The target is an RNA-binding protein from Bacteroidota, or possibly one domain of it.

Target sequence: MRRSKGQPIGEVIKELLKNYDITSKFNEAHIITSWDKLMGPSVTKYTVKIEVEKRILFVKLSNAALKQELSYARQKIKKMLNDEVGEEVLLDVRIY

Starting minibinder sequence: SLEDMTKEELKKLIEKLYEIVEELDKKAKENPGDKELIKLLIYALIAYIEAYIAYVQKERKDGFDDEDKEDVEYMLSEAEVIVKILKYLLQ

The predicted pose of the binder on its target:
């Protein structure tokens, strides 16, 4: 891998893997693995299940107050996660 | 462990892992429905990137220019994220 200004290593790996029809799954995994970092331990503690299906993030929470709070913030969560990946991976976020 | 290896040992390991990655990439392209080859390729990529991280970390201890230091820290941070992503794909 060659270092250059402004070229993320993640783009190099995605380019290598694009021939194997897993680029979308790579981007989805990037969203999912970023959840803990971006939401913090208070949210992660109550996250029961997280998955991406058809560009929708589904998050199951075990705390009713947190569930209501994050449901109001769905658009902010979507933007924050998409910005982390650098692409519009998610079209929607659903809390249940 | 990788942390116990010398820079020279890590360099040789990286070269071997690069060859393995290239061979698996070629085989996977020749056998596009073989999901096990893709899994092996991902395993090899993880090993390669982890060895590369360890090597760069030993180079960092020897000192870099300020410009190289910023680029190295960015590269290390991103490489660690990529390893996490690849490991998740194998679940």
């Amino acid at each position: 891998m060659r270092r250059s200004k402004g070229q993320p290593i993640g783009e190099v790996i995605k380019e290598l893997l694009k021939n194997y029809d897993i680029t979308s799954k790579f981007n989805e995994a990037h969203i999912i693995t970023s959840w803990d970092k971006l939401m913090g331990p208070s949210v992660t503690k109550y996250t029961v299940k997280i998955e991406v299906e058809k560009r929708i993030l589904f998050v199951k929470l075990s705390n009713a107050a947190l569930k209501q709070e994050l449901s109001y913030a769905r658009q902010k969560i979507k933007k924050m996660l998409n910005d982390e990946v650098g692409e519009e991976v998610l079209l929607d976020v659903r809390i249940y | 462990s990788l942390e116990d290896m010398t820079k020279e040992e890590l360099k040789k390991l990286i070269e071997k892992l690069y060859e393995i990655v290239e061979e698996l990439d070629k085989k996977a392209k020749e056998n596009p429905g073989d999901k096990e080859l893709i899994k092996l390729l991902i395993y090899a990529l993880i090993a390669y990137i982890e060895a590369y991280i360890a090597y760069v970390q030993k180079e960092r201890k020897d000192g870099f220019d300020d410009e190289d230091k910023e680029d190295v820290e960015y590269m290390l941070s991103e490489a660690e994220v990529i390893v996490k992503i690849l490991k998740y794909l194998l679940q």

All structures and binding effects described here are computed, and none has been measured.

## Mutant 1: positions 48 and 71

The binder's tyrosine 48 changes to tryptophan and aspartate 71 to tyrosine. This mutant is a better predicted binder than the starting design and becomes the incumbent. In helix 2, Tyr48 lies against target Met1, whereas Trp48 just grazes target Ile13. In helix 3, Asp71 forms a salt bridge with target Arg3, while Tyr71 has no lasting contact. The salt bridge appears dispensable, but these contacts do not explain the gain.

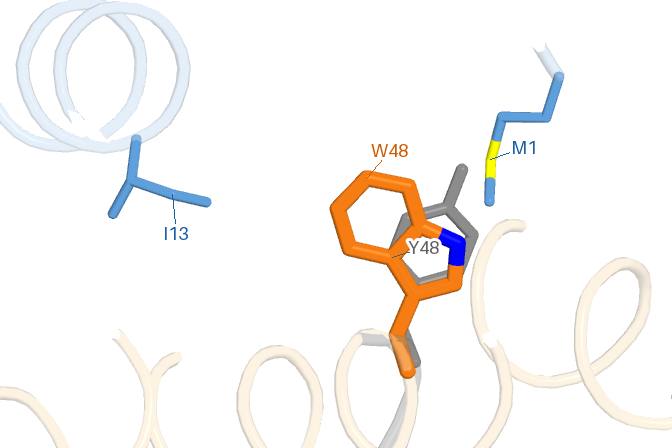
Tyrosine 48 to tryptophan near target Met1 and Ile13, with the old side chain gray, the new one orange and target residues blue. Throughout, dashed lines are the polar contacts of just the one model drawn; the text goes by what most predictions agree on, which may be fewer bonds.

## Mutant 2: positions 48, 79 and 82

Substituting tryptophan 48 to phenylalanine, alanine 79 to lysine and isoleucine 82 to phenylalanine makes predicted affinity fall sharply. No reliable complex emerges. In the incumbent, Ile82 sits against target Gly10 and Ile13, while Trp48 and Ala79 brush target Ile13 and Ile9, respectively. A ring at 82 or a charge at 79 may fit this nonpolar patch poorly, though neither is tested alone.

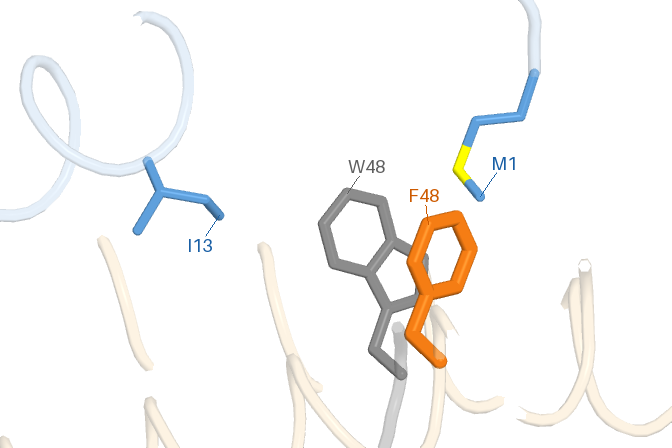
Tryptophan 48 to phenylalanine, overlaid on the earlier design's pose, with target Met1 and Ile13.

## Mutant 3: positions 25, 84 and 85

With aspartate 25 changed to isoleucine, lysine 84 to leucine and isoleucine 85 to serine, the design is predicted to bind worse. Its placement is uncertain. The incumbent's Asp25, in helix 1, hydrogen-bonds to target Tyr20, Lys84 rests on target Thr33, and Ile85 meets target Phe26 and His30. An isoleucine side chain cannot hydrogen-bond, which is one possible source of the loss.

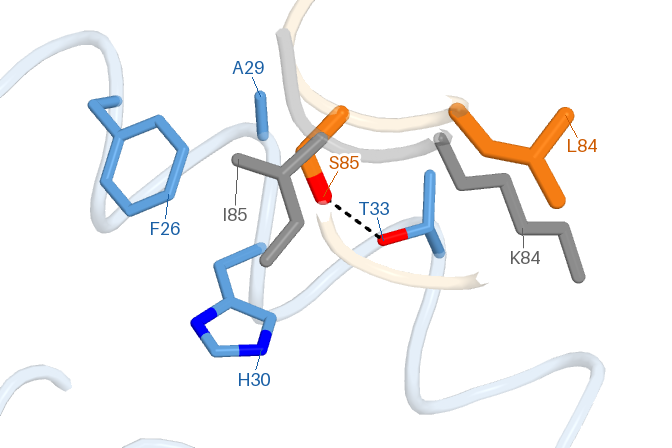
Isoleucine 85 to serine and lysine 84 to leucine, with target Phe26, Ala29, His30 and Thr33.

## Mutant 4: positions 41 and 59

Leucine 41 to lysine, together with glutamate 59 to tryptophan, gives a much poorer predicted binder. The model cannot settle on a binding mode. Both positions are in helix 2, where Leu41 lies against target Tyr20 and Glu59 makes no persistent target contact. Placing a charge in a hydrophobic contact is a plausible cost, although Trp59 may contribute.

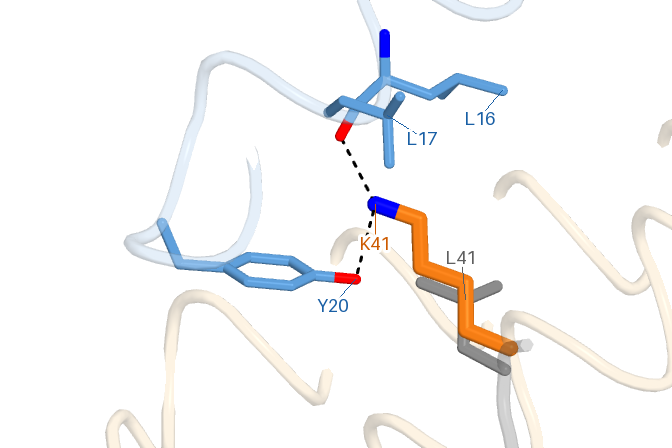
Leucine 41 to lysine, with target Leu16, Leu17 and Tyr20.

## Mutant 5: position 82

Isoleucine 82 changes to arginine, and predicted affinity drops steeply. No dependable pose remains, and here a single substitution is responsible. Ile82 fits against target Gly10 and Ile13. Because glycine has no side chain, a neighboring helix can approach closely, probably leaving little room or solvation for a long, charged arginine.

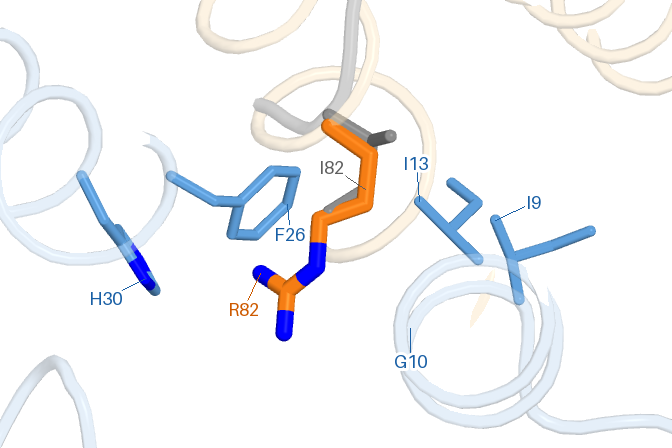
Isoleucine 82 to arginine, with target Ile9, Gly10, Ile13, Phe26 and His30.

## Mutant 6: positions 41, 45 and 84

This mutant combines leucine 41 to tyrosine, leucine 45 to valine and lysine 84 to threonine. Predicted affinity is essentially unchanged, so the incumbent stays. Tyr41 keeps leucine's contact with target Tyr20 and adds Leu16, while position 45 trades target Leu16 for Val12. Thr84 touches target Thr33 as lysine does. The binder shifts, and its Ile49 leaves target Ile13, suggesting that hydrophobic packing is redistributed with little net effect.

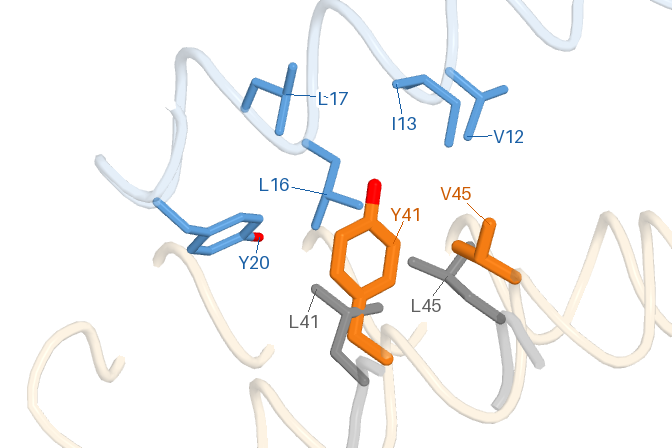
Leucine 41 to tyrosine and leucine 45 to valine, with target Val12, Ile13, Leu16, Leu17 and Tyr20.

## Mutant 7: positions 42, 84 and 85

Isoleucine 42 to leucine, lysine 84 to tyrosine and isoleucine 85 to leucine yield a design predicted to bind far worse. It cannot be placed with confidence. In the incumbent, Ile42 only skims target Ile22, whereas Lys84 and Ile85 lie along the target helix bearing Phe26, His30 and Thr33. Altered branching or the added ring could disturb the fit, but their effects cannot be separated.

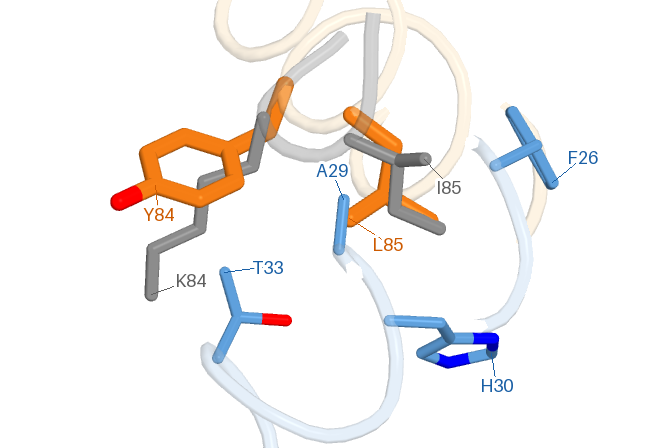
Isoleucine 85 to leucine and lysine 84 to tyrosine, with target Phe26, Ala29, His30 and Thr33.

## Mutant 8: position 81

Changing valine 81 to isoleucine leaves predicted affinity about level, and the incumbent is kept. Val81, in helix 3, lightly touches target His30, and the longer isoleucine also brushes Thr33 and Lys37. Binder Leu41 gains target Leu16, but Tyr88 loses target Thr33 and Leu89 loses target Ala29. These small changes may offset one another.

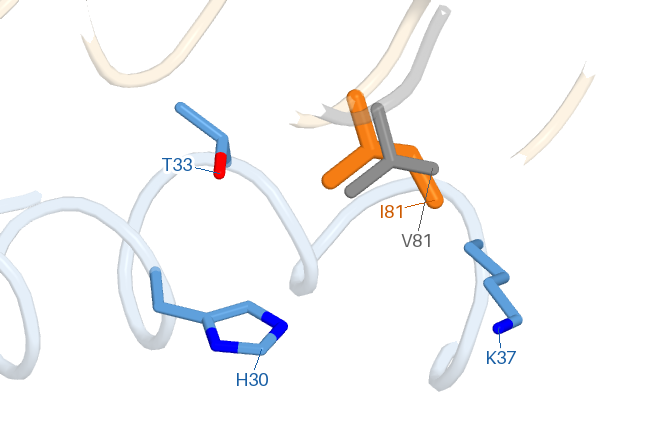
Valine 81 to isoleucine, with target His30, Thr33 and Lys37.

## Mutant 9: positions 75, 78 and 82

When methionine 75 goes to tyrosine, glutamate 78 to phenylalanine and isoleucine 82 to asparagine, predicted affinity falls greatly. The bound arrangement is unresolved. Of the original helix 3 residues, Met75 has no stable target contact and Glu78 grazes target Ile9. Polar asparagine seems a poor replacement for Ile82 against target Gly10 and Ile13, consistent with the other substitutions there, though the new rings may also matter.

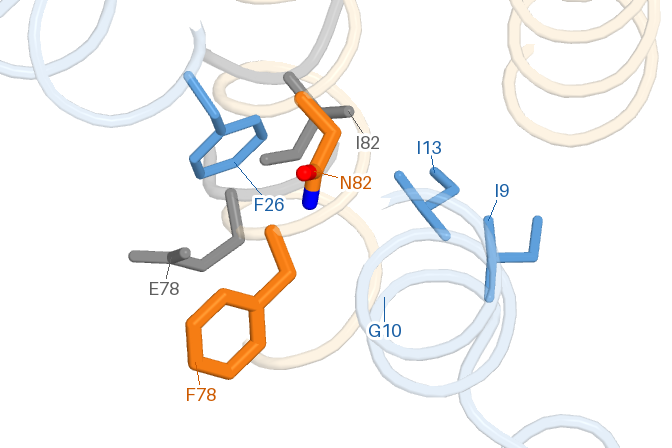
Isoleucine 82 to asparagine and glutamate 78 to phenylalanine, with target Ile9, Gly10, Ile13 and Phe26.

## Mutant 10: positions 25, 59 and 78

The substitutions are aspartate 25 to serine, glutamate 59 to glycine and glutamate 78 to methionine. The result is a far poorer predicted binder, with no trustworthy pose. Serine may not reproduce Asp25's hydrogen bonding to target Tyr20, and glycine could loosen helix 2. Glu78 lies near target Ile9 at the start of a helix, where an acidic side chain is often favorable. Any of these changes could contribute.

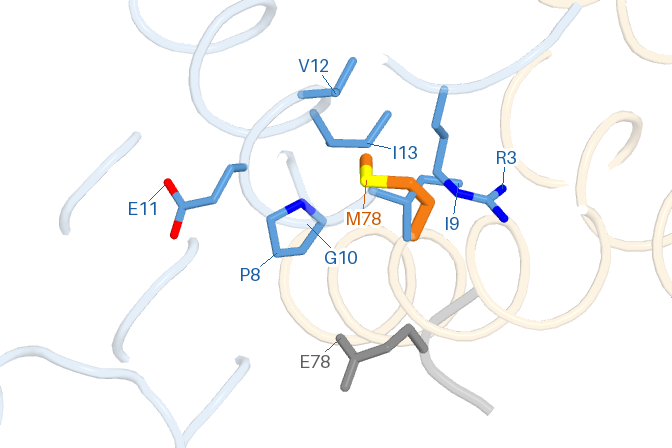
Glutamate 78 to methionine, overlaid on the earlier design's pose, with target residues including Arg3, Pro8, Ile9 and Gly10.

## Mutant 11: positions 59, 84 and 89

A mutant carrying glutamate 59 to tryptophan, lysine 84 to glutamine and leucine 89 to valine is predicted to bind worse. Its docking is ambiguous. The incumbent's Leu89, near the end of helix 3, covers target Lys25, Phe26 and Ala29, which shorter valine may not reach as well. Effects from replacing Lys84 beside target Thr33, or the noncontacting Glu59, cannot be excluded.

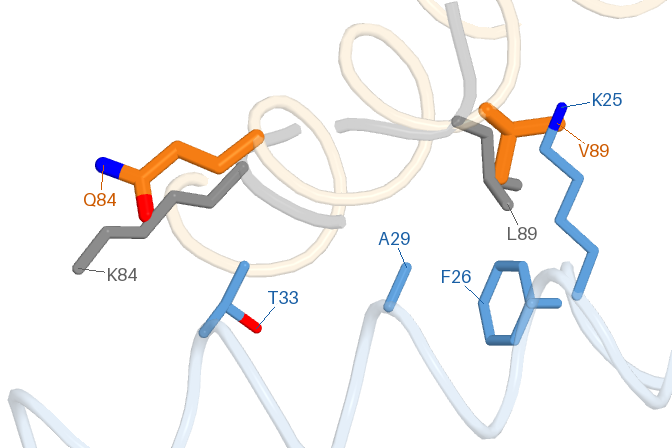
Leucine 89 to valine and lysine 84 to glutamine, with target Lys25, Phe26, Ala29 and Thr33.

## Mutant 12: position 85

On its own, isoleucine 85 to serine makes no appreciable difference to predicted affinity, and the incumbent stands. Serine keeps target Phe26, exchanges His30 for Ala29 and hydrogen-bonds to Thr33. Binder Ile82 gains target Ile9, Phe26 and His30, perhaps compensating for the smaller side chain, while Tyr88 loses target Thr33 and Leu89 loses target Ala29. The decline in mutant 3 therefore probably involves position 25 or 84.

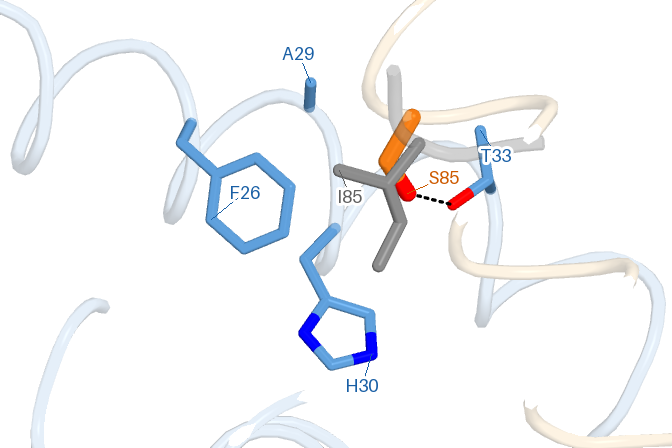
Isoleucine 85 to serine, with target Phe26, Ala29, His30 and Thr33.

## Mutant 13: positions 78 and 89

Pairing glutamate 78 to isoleucine with leucine 89 to arginine lowers predicted affinity drastically. No well-defined complex is obtained. Arginine would bring a positive charge beside target Lys25 and onto the nonpolar Phe26 and Ala29, where leucine is a more natural match. Removing Glu78 from beside target Ile9 is an alternative explanation.

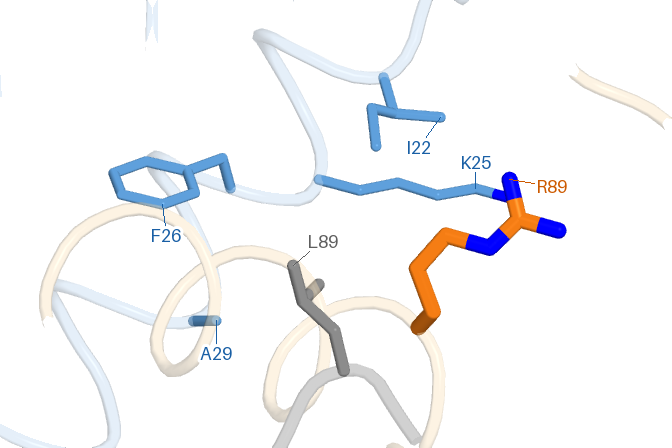
Leucine 89 to arginine, overlaid on the earlier design's pose, with target Ile22, Lys25, Phe26 and Ala29.

## Mutant 14: positions 48 and 78

After tryptophan 48 changes to glutamine and glutamate 78 to tyrosine, the design is predicted to bind much worse. Its orientation on the target is unclear. Trp48 and Glu78 make only glancing contacts, with target Ile13 and Ile9 respectively, which hardly explain so large a loss. Every mutant replacing Glu78 has fared badly, but always alongside other substitutions.

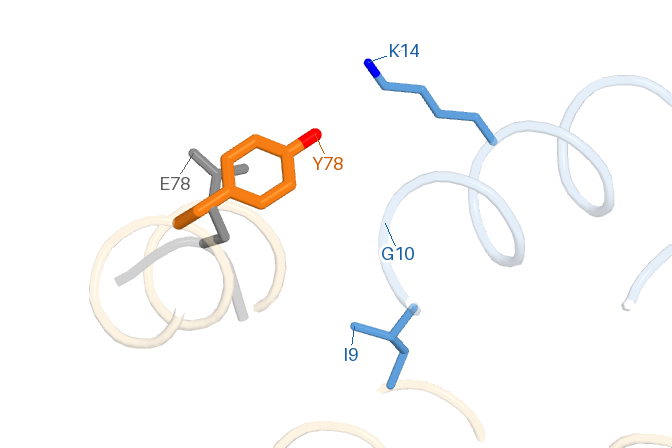
Glutamate 78 to tyrosine, with target Ile9, Gly10 and Lys14.

## Mutant 15: position 86

Leucine 86 to phenylalanine produces a far better predicted binder, which becomes the incumbent. Leu86, in helix 3, only just reaches target Ile13, Leu17 and Phe26, whereas Phe86 packs against Ile13 and Phe26. The larger ring probably fills hydrophobic space between the two target helices that leucine leaves open. Elsewhere, binder Leu41 gains target Leu16 and Ile49 loses target Ile13.

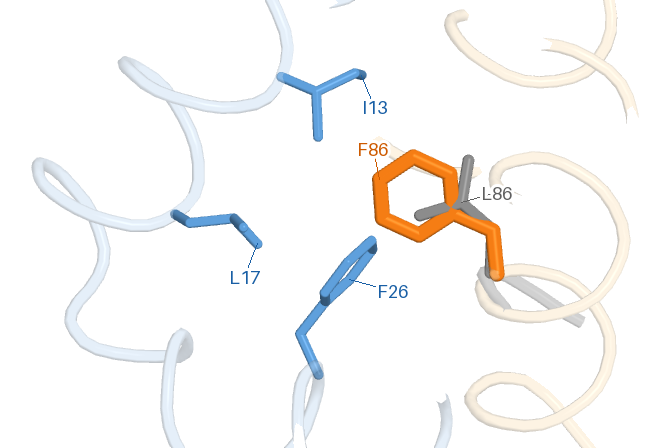
Leucine 86 to phenylalanine, with target Ile13, Leu17 and Phe26.

## Mutant 16: positions 14 and 88

With isoleucine 14 changed to leucine and tyrosine 88 to histidine, predicted affinity falls substantially. Position 14, in helix 1, has no sustained target contact either way, and His88 retains tyrosine's contacts with target Ala29, Ile32 and Thr33. The pose moves, however. Binder Leu41 loses target Leu16, and Lys84 loses a hydrogen bond to the target Thr33 backbone. Binder Phe64 meets target Arg3, and Glu78 contacts target Ile9 and hydrogen-bonds to its backbone. The smaller, more polar histidine may anchor less well, or Leu14 may alter the binder's internal packing.

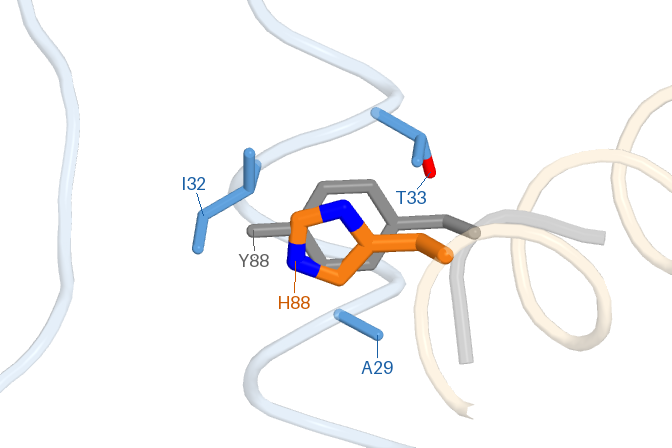
Tyrosine 88 to histidine, with target Ala29, Ile32 and Thr33.

## Mutant 17: positions 17, 52 and 81

Leucine 17 changes to asparagine, tyrosine 52 to valine and valine 81 to isoleucine. Predicted affinity rises, and this mutant replaces the incumbent. Position 17, in helix 1, engages the target in neither form. Val52, in helix 2, preserves tyrosine's contact with target Ile9, while Ile81 only brushes target His30 and Lys37, where valine rests on His30. These contacts do not account for the improvement. Ile81 was neutral in mutant 8, hinting that the other substitutions or the new background matter.

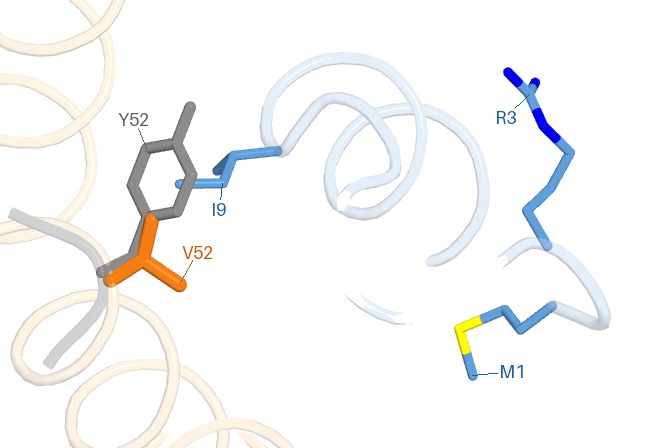
Tyrosine 52 to valine, with target Met1, Arg3 and Ile9.

## Final design

Mutant 17 is the best design overall. It carries Asn17, Trp48, Val52, Tyr71, Ile81 and Phe86, has a confidently modelled interface and is predicted to bind far better than the starting design.

Final sequence: SLEDMTKEELKKLIEKNYEIVEELDKKAKENPGDKELIKLLIYALIAWIEAVIAYVQKERKDGFDDEDKEYVEYMLSEAEIIVKIFKYLLQ

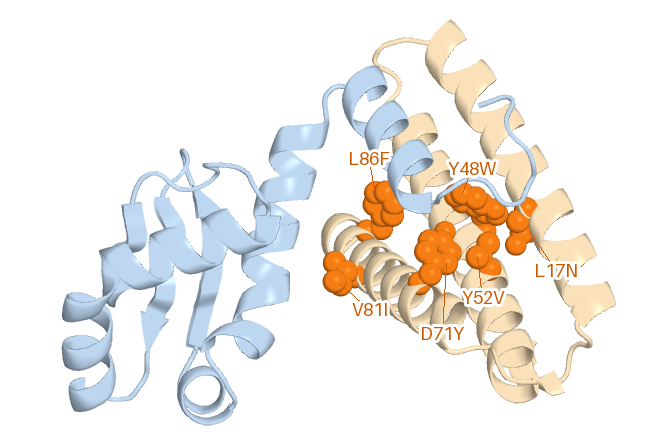
The final complex, with the target pale blue, the binder pale orange and side chains differing from the start as orange spheres.

## What the predictions favor

The predictions favor hydrophobic coverage of two target helices. The clearest evidence is at target Ile13, where the binder benefits from phenylalanine at 86, which also meets target Phe26, and tolerates no arginine at 82 in place of the compact isoleucine.

Binder Leu41, Leu45, Trp48, Ile49 and Val52 cover target Ile9, Val12, Ile13 and Leu16. Binder Ala28, Lys29, Ile38 and Leu41 surround target Tyr20, with Asp25 supplying hydrogen bonds. Along the other target helix, from Lys25 to Thr33, the predictions favor keeping nonpolar Leu89 and aromatic Tyr88, while position 85 accepts isoleucine or serine. Binder Lys84 forms a salt bridge with target Asp36, although threonine was tolerated there in one combination.

Charged side chains at 41, 79 or 89, aromatic or polar ones at 82, and replacement of Asp25 or Glu78 are also best avoided, though this evidence comes only from combined substitutions.